# Reshaping an antibody against ferrous iron transport protein A

The target was ferrous iron transport protein A from Eubacteriales, and the binder was an antibody Fv.

Target sequence: MPLIMAETGKCYTVKEIRGGKEAKHRLEKLGFVEGAAIEIISRQGGNTIVKVFECRVAIGAGMATKIIV

Starting antibody: VH: EVQLVESGGGLVKPGGSLKLSCAASGFDFEDHIMSWVRQTPEKRLEWVAMIMPDGSRIYYPDSVKGRFTISRDNAKNTLYLQMSSLRSEDTAMYYCARYISSDKEEYWGQGTLVTVSS VL: DIQMTQSPASQSASLGESVTITCLASQTISDALAWYQQKPGKSPQLLIYAADTLVDGVPSRFSGSGSGTKFSFKISSLQAEDFVSYYCQQMFSIPFTFGGGTKLEIK

Backbone model:
């Protein structure tokens, strides 16, 4: 399922990153790669706060639809 | 063709230092998470270090923290592992690895042997 | 650190049989588990990530399952090239620890 639909307080593993080359590259810079474990911390103002590789990052709704868990 | 070629391994005495290099080609090195993984003579695999594409975040297990430094030079397409205060338990084949990414492929080099012995 | 207990350490089987390898995690790792194959003299090769997701190009006779603490890796219809070593790795939390490995040998 897309990350935007994922439940807060739960952990997931990235199965696929969708989108164009630049979107994938931008997400990979933040740590979103296939096999990465992530935790959904909260949702605030259209952003999803996600913990990946021990770092909390904010991603917008558009990017959250591209991360498949 | 993706290639990862490690170099810089050798024989070193306990307490010594060694710097490993990994030359990358066939892909956009600056876009990828890179790691070092080692395999002991007993064939156990151990994750050693990971570095984000821009070098902004770096991760180690406690066993090497403070002794090993991973770094990258994106202009030269090269990954490094600086090792210091080497111990006999650091004896292993050291592999450079590109993390799986959107192309759904992971790559490892051939490895470089580090032997820590008196 | 999360310990990964992989069993068996070695397994004998015949061509065409199926085998199952197990990894147990000392605490939950959700589904953040990878499986690797290593041929003699070669570096490891990733086969499966996220417990059950095959890397592109990996034959469908390989499969993975599990979540939480118990994970299984299965090879159906064993081929000659499958008689090599296999490792699991948890990718849930640093440090990303490996299982002790399983050597698969032909009877």
């Amino acid at each position: 399922m897309p990350l935007i639909m994922a439940e807060t307080g739960k952990c997931y593993t990235v199965k696929e990153i969708r989108g164009g080359k630049e979107a994938k590259h931008r997400l990979e810079k933040l740590g979103f790669v296939e096999g990465a474990a992530i935790e959904i911390i909260s949702r605030q103002g259209g952003n999803t706060i996600v913990k990946v590789f021990e770092c909390r990052v904010a991603i917008g709704a558009g990017m959250a639809t591209k991360i498949i868990v | 063709e993706v290639q990862l070629v490690e170099s810089g391994g050798g024989l070193v005495k306990p307490g010594g230092s060694l710097k490993l290099s990994c030359a990358a080609s066939g892909f956009d090195f600056e876009d990828h998470i890179m790691s070092w993984v080692r395999q002991t003579p007993e064939k156990r695999l151990e994750w050693v270090a990971m570095i984000m594409p821009d070098g902004s975040r770096i991760y180690y297990p406690d066993s090497v923290k403070g002794r090993f430094t991973i770094s990258r030079d994106n202009a030269k397409n090269t990954l490094y592992l600086q090792m210091s205060s080497l111990r006999s338990e650091d004896t292993a084949m050291y592999y450079c690895a590109r993390y799986i990414s959107s192309d759904k492929e992971e790559y490892w080099g051939q490895g470089t042997l580090v032997t820590v012995s008196s | 650190d999360i310990q990964m207990t992989q069993s068996p350490a070695s397994q004998s089987a015949s061509l065409g049989e199926s085998v199952t390898i197990t990894c147990l995690a000392s605490q939950t790792i959700s589904d953040a588990l990878a499986w690797y194959q290593q041929k003699p003299g070669k570096s490891p090769q990733l086969l499966i990530y996220a417990a059950d997701t095959l890397v592109d190009g990996v034959p469908s006779r390989f499969s993975g399952s599990g979540s939480g603490t118990k994970f299984s890796f299965k090879i159906s219809s064993l081929q000659a090239e499958d008689f090599v070593s296999y490792y699991c790795q948890q990718m849930f939390s640093i440090p990303f620890t490996f299982g002790g490995g399983t050597k698969l040998e032909i009877k």

The site combined a helix bearing target Lys24, His25, Glu28 and Lys29, a strand leading to Lys15, and loops carrying Val33, Glu34 and Phe53. Numbering runs sequentially along each chain, and residues without a chain label belong to the target.

Structures and binding effects alike were computational predictions, never measurements. Each candidate was built from, and compared with, the best design so far, called the template.

## Heavy-chain Ser101 to Tyr

This CDR-H3 serine grazed target Glu28 and Glu34. The swap was flagged as probably looser than the template. Tyrosine made only glancing contacts, and heavy-chain Ser102 lost its packing against Lys24, suggesting that the ring disturbed the loop.

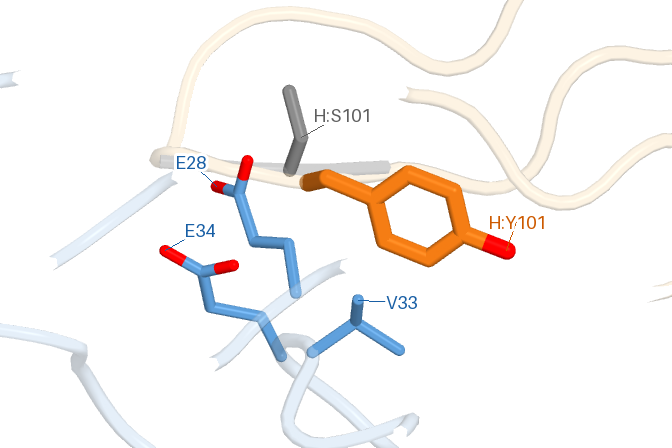
Heavy-chain Ser101 to Tyr beside Glu28, Val33 and Glu34, with the old side chain gray, the new one orange and target residues blue. Each close-up shows one of several predicted models, with close polar atoms joined by dashes; the text goes by what most predictions agree on, which may be fewer bonds.

## Light-chain Asp52 to Glu

This CDR-L2 aspartate formed a salt bridge with target Lys15. The short version: likely no change in binding. Glutamate kept the charge but found no lasting partner, so the bridge seemed dispensable.

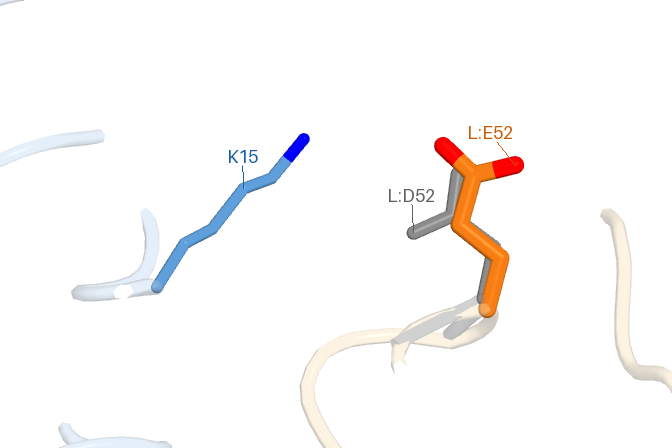
Light-chain Asp52 to Glu beside target Lys15.

## Light-chain Asp31 to Asn

In CDR-L1, Asp31 hydrogen-bonded to target Thr13. The computed call was that binding stayed flat. Asparagine preserved the bond, implying that the negative charge was unnecessary.

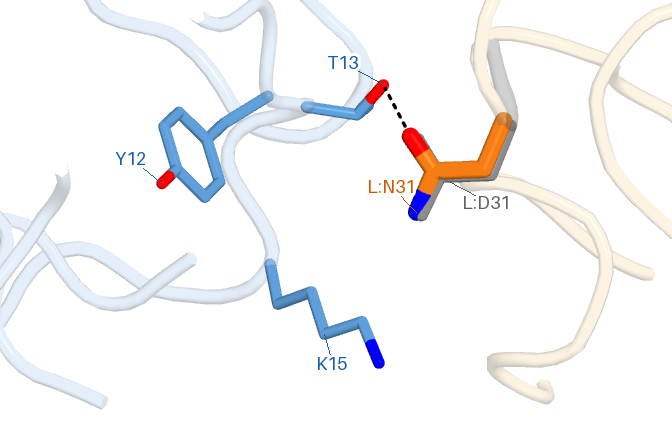
Light-chain Asp31 to Asn beside target Tyr12, Thr13 and Lys15.

## Heavy-chain Tyr59 to Phe, light-chain Tyr49 to Pro and Phe96 to Tyr

Heavy-chain Tyr59 (CDR-H2) and light-chain Phe96 (CDR-L3) rested against target Phe53, the tyrosine also bonding to its backbone. Light-chain Tyr49, in the framework, lay against Lys15 and Glu34 and hydrogen-bonded to the Lys15 backbone.

This candidate was flagged as probably far looser. Packing against Phe53 survived, but both tyrosines' backbone bonds disappeared, and proline reached only Glu34. Losing those hydroxyl groups plausibly hurt, though no swap could be blamed individually.

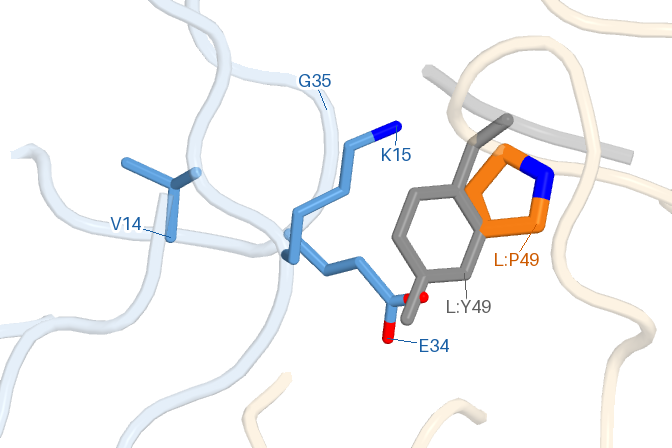
Light-chain Tyr49 to Pro beside target Val14, Lys15, Glu34 and Gly35.

## Light-chain Tyr49 to Lys

Here the tyrosine spanning target Lys15 and Glu34 was replaced alone. In short, binding was likely worse. Lysine formed a salt bridge with Glu34 but abandoned Lys15, as did light-chain Asp52. A charge pair apparently could not replace a ring that both packed and hydrogen-bonded.

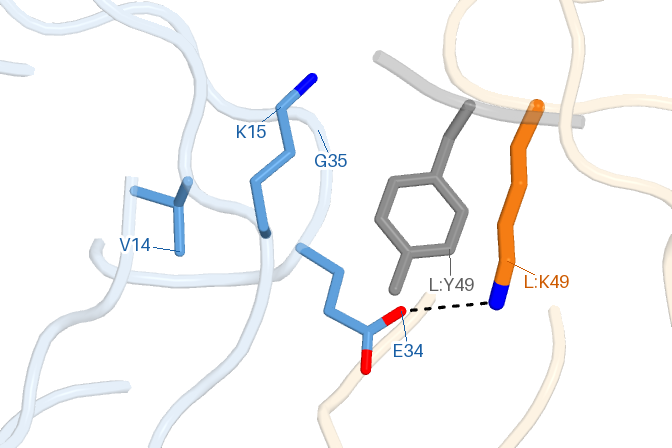
Light-chain Tyr49 to Lys beside target Val14, Lys15, Glu34 and Gly35.

## Heavy-chain Tyr99 to Phe and Lys104 to Arg, light-chain Ile94 to Val

In CDR-H3, Tyr99 leaned on target Val33, while Lys104 skimmed Glu16 and Glu34. In CDR-L3, Ile94 met Glu54. The prediction was flat binding. Phenylalanine retained Val33 and added Phe53, arginine stayed peripheral, and valine still met Glu54. These conservative swaps seemingly preserved what mattered.

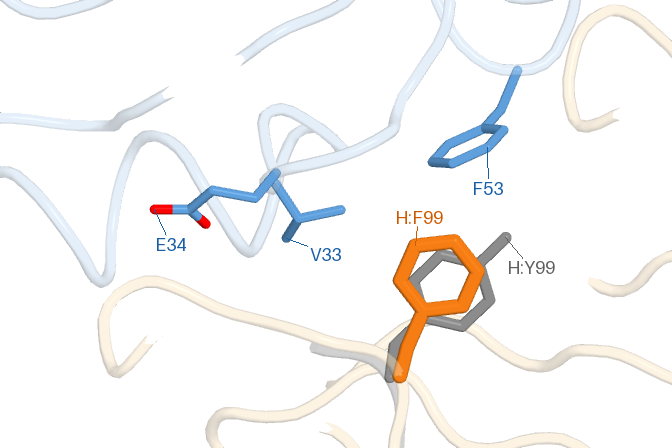
Heavy-chain Tyr99 to Phe beside target Val33, Glu34 and Phe53.

## Light-chain Phe92 to Tyr

This CDR-L3 ring sat against target Cys11. The candidate was probably indistinguishable from the template. Tyrosine made the same contact, and its hydroxyl found no evident partner.

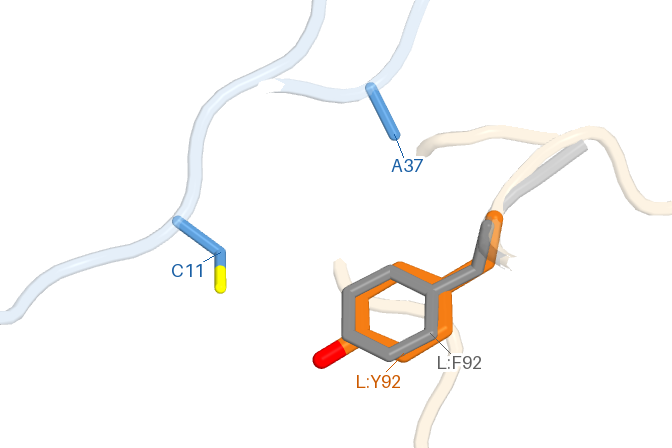
Light-chain Phe92 to Tyr beside target Cys11 and Ala37.

## Light-chain Thr53 to Ser

This CDR-L2 threonine only brushed target Lys15. The short version: likely better binding, making this the new template. Serine remained marginal, but the backbone of light-chain Ala50 gained a hydrogen bond to Lys15, and heavy-chain Asp31 formed a salt bridge with Lys29. Removing a methyl group may have eased the fit, although local contacts did not explain the gain.

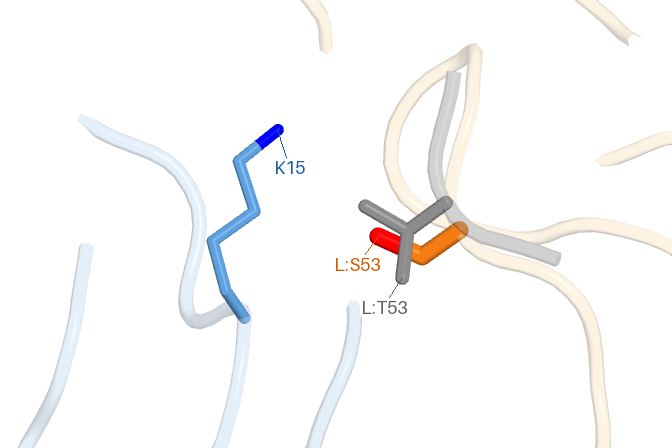
Light-chain Thr53 to Ser beside target Lys15.

## Heavy-chain Asp31 to Tyr, Met52 to Phe and Tyr99 to Arg

Asp31 (CDR-H1) touched target His25 and paired with Lys29. Met52 (CDR-H2) lay against Phe53, and Tyr99 against Val33. The computed call was that binding went up, and all three swaps entered the template.

The new tyrosine covered His25 and Lys29, phenylalanine met Gly31 as well as Phe53, and arginine retained Val33. Heavy-chain Asp28 gained a salt bridge with Lys21, and heavy-chain His32 replaced heavy-chain Ser102 in bonding to Glu28. Broader aromatic coverage may have helped, but the swaps shared the credit.

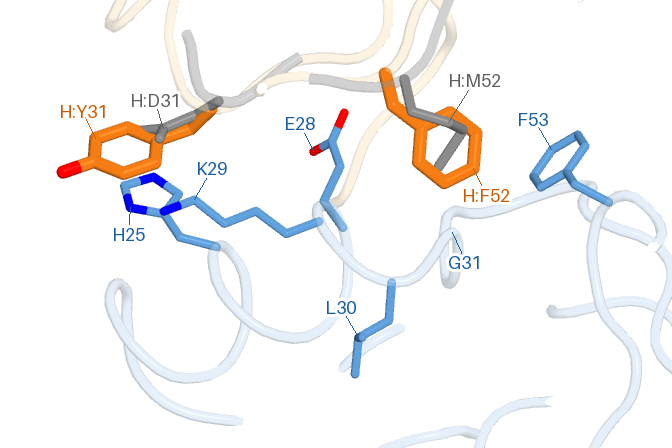
Heavy-chain Met52 to Phe and Asp31 to Tyr beside target His25, Glu28, Lys29, Leu30, Gly31 and Phe53.

## Heavy-chain His32 to Gln and Ser102 to Gly

His32 (CDR-H1) hydrogen-bonded to target Glu28. Ser102 (CDR-H3) touched Lys24 and bonded through its backbone to Glu34. The pair was flagged as probably looser. Both replacements bonded to Glu28, but glycine gave up Lys24 and Glu34. Those losses, or glycine's flexibility, could have been responsible.

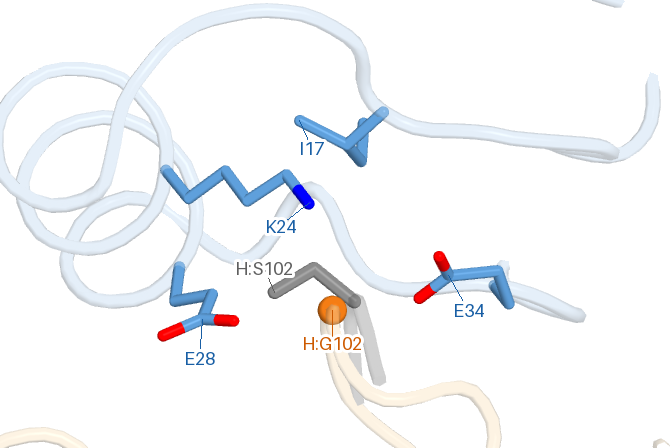
Heavy-chain Ser102 to Gly beside target Ile17, Lys24, Glu28 and Glu34.

## Light-chain Ser30 to Leu

This CDR-L1 serine sat at the fringe of target Cys11. In brief, binding likely did not change. Leucine made fuller contact, but light-chain Ala50 and Asp52 lost interactions along the Thr13–Lys15 stretch, perhaps cancelling the benefit.

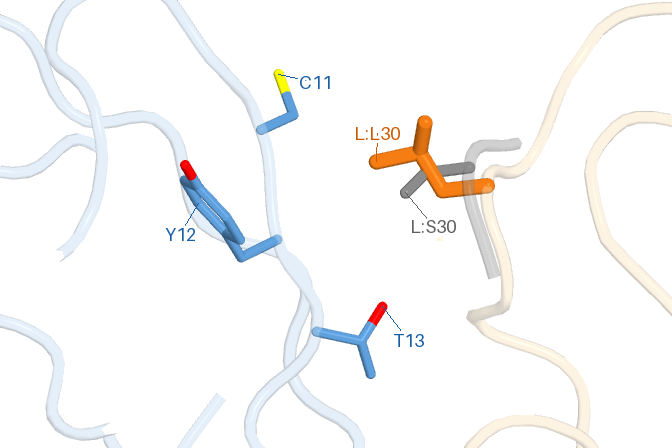
Light-chain Ser30 to Leu beside target Cys11, Tyr12 and Thr13.

## Heavy-chain Phe52 to His, light-chain Phe92 to His and Phe96 to Asp

Heavy-chain Phe52 and light-chain Phe96 flanked target Phe53, the former also touching Gly31, while light-chain Phe92 covered Cys11. Predicted binding was sharply down. The complex could not be modelled reliably, leaving the new contacts unknown. Putting polar and charged groups around hydrophobic Phe53 was a plausible cause.

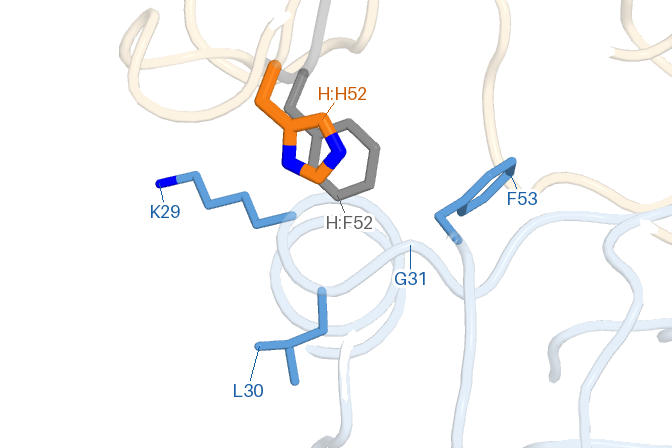
Heavy-chain Phe52 to His, overlaid on the template's pose, beside target Lys29, Leu30, Gly31 and Phe53.

## Light-chain Asp31 to Gly and Ile94 to Asn

By now Asp31 both hydrogen-bonded to target Thr13 and paired with Lys15, while Ile94 only skirted Glu54. The candidate was probably tighter and became the template.

Neither replacement made much contact. However, the backbone of light-chain Ala32 bonded to Thr13, and heavy-chain Tyr59 reached Glu54, while heavy-chain His32 and light-chain Ala50 lost hydrogen bonds. Smaller or less greasy side chains may have let their neighbors settle, but neither swap was tested alone.

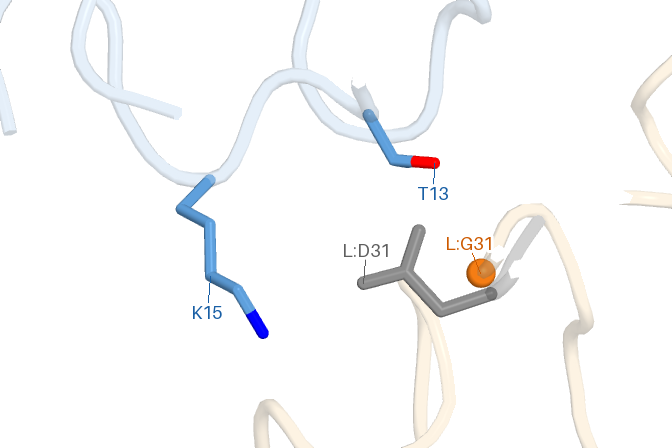
Light-chain Asp31 to Gly beside target Thr13 and Lys15.

## Heavy-chain Tyr59 to Gly, light-chain Phe92 to His and Phe96 to Trp

Heavy-chain Tyr59 lay against target Phe53 and Glu54 and bonded to the Phe53 backbone. Light-chain Phe92 covered Cys11 and Ala37, and light-chain Phe96 met Phe53. The short version: likely worse binding. Tryptophan held on to Phe53, but glycine offered no lasting contact and histidine only grazed its neighbors. Reduced packing probably contributed.

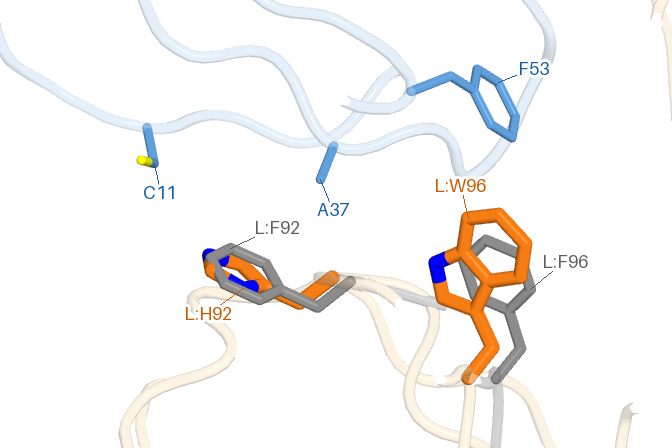
Light-chain Phe92 to His and Phe96 to Trp beside target Cys11, Ala37 and Phe53.

## Heavy-chain Tyr31 to Gly and Arg99 to Ser

Tyr31 covered target His25 and Lys29, and Arg99 leaned on Val33. The computed call was a steep fall in binding. Both sets of contacts vanished, along with the bridge from heavy-chain Asp28 to Lys21. Apparently at least one of these positions needed a large side chain.

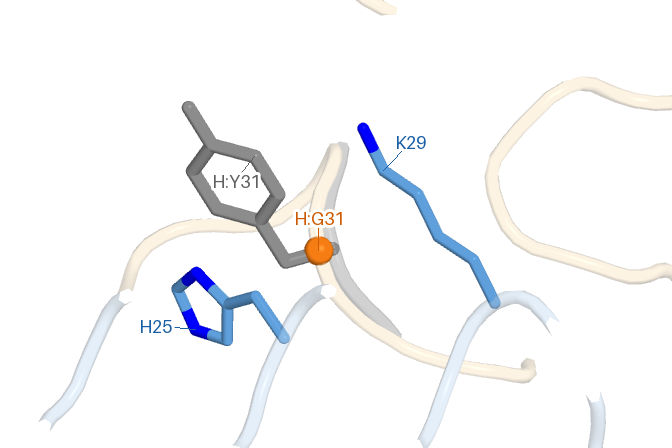
Heavy-chain Tyr31 to Gly beside target His25 and Lys29.

## Heavy-chain Met50 to Arg, light-chain Tyr49 to Lys and Met91 to Val

Heavy-chain Met50 (CDR-H2) pressed against target Phe53. Light-chain Tyr49 spanned Lys15 and Glu34, and light-chain Met91 (CDR-L3) brushed Gly35 and Ala37. The candidate was flagged as probably far looser, and no trustworthy binding arrangement emerged. The lysine swap had already been unfavorable alone, and a charge beside Phe53 may have compounded it.

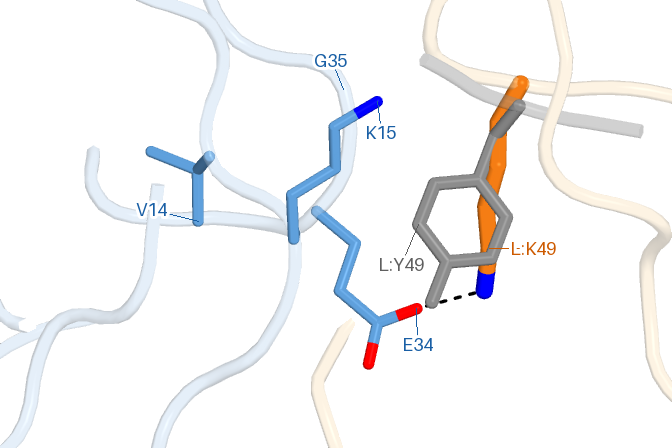
Light-chain Tyr49 to Lys beside target Val14, Lys15, Glu34 and Gly35.

## What the target wants from a binder

The best design carried heavy-chain Asp31 to Tyr, Met52 to Phe and Tyr99 to Arg, with light-chain Asp31 to Gly, Thr53 to Ser and Ile94 to Asn. It was predicted to bind far better than the starting antibody, with a confidently modelled interface.

Final antibody: VH: EVQLVESGGGLVKPGGSLKLSCAASGFDFEYHIMSWVRQTPEKRLEWVAMIFPDGSRIYYPDSVKGRFTISRDNAKNTLYLQMSSLRSEDTAMYYCARRISSDKEEYWGQGTLVTVSS VL: DIQMTQSPASQSASLGESVTITCLASQTISGALAWYQQKPGKSPQLLIYAADSLVDGVPSRFSGSGSGTKFSFKISSLQAEDFVSYYCQQMFSNPFTFGGGTKLEIK

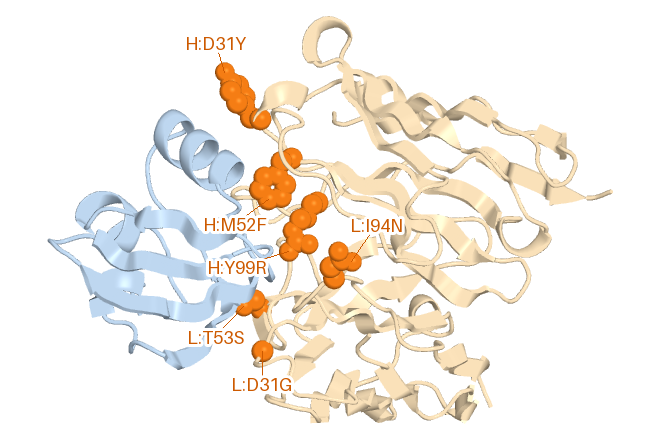
The final complex, with the target pale blue, the binder pale orange and side chains that differ from the start as orange spheres.

The predictions favored surrounding target Phe53 with hydrophobic and aromatic side chains: heavy-chain Met50, Phe52 and Tyr59, and light-chain Phe96. Light-chain Tyr49 supplied both packing and a backbone hydrogen bond at Lys15. Heavy-chain Arg57, never varied, also bonded to the target's backbone.

They also favored a ring at heavy-chain 31 over His25 and Lys29, a large residue at heavy-chain 99 against Val33, and serines at heavy-chain 101 and 102 near Glu28 and Glu34. Phenylalanine or tyrosine suited light-chain 92 beside Cys11, while light-chain 31 and 53 could be small.

Although several lessons rested on combined swaps, the predictions argued against placing charges around Phe53, stripping large contacting side chains down to glycine, adding a bulky ring at heavy-chain 101, or trading light-chain Tyr49 for a salt bridge.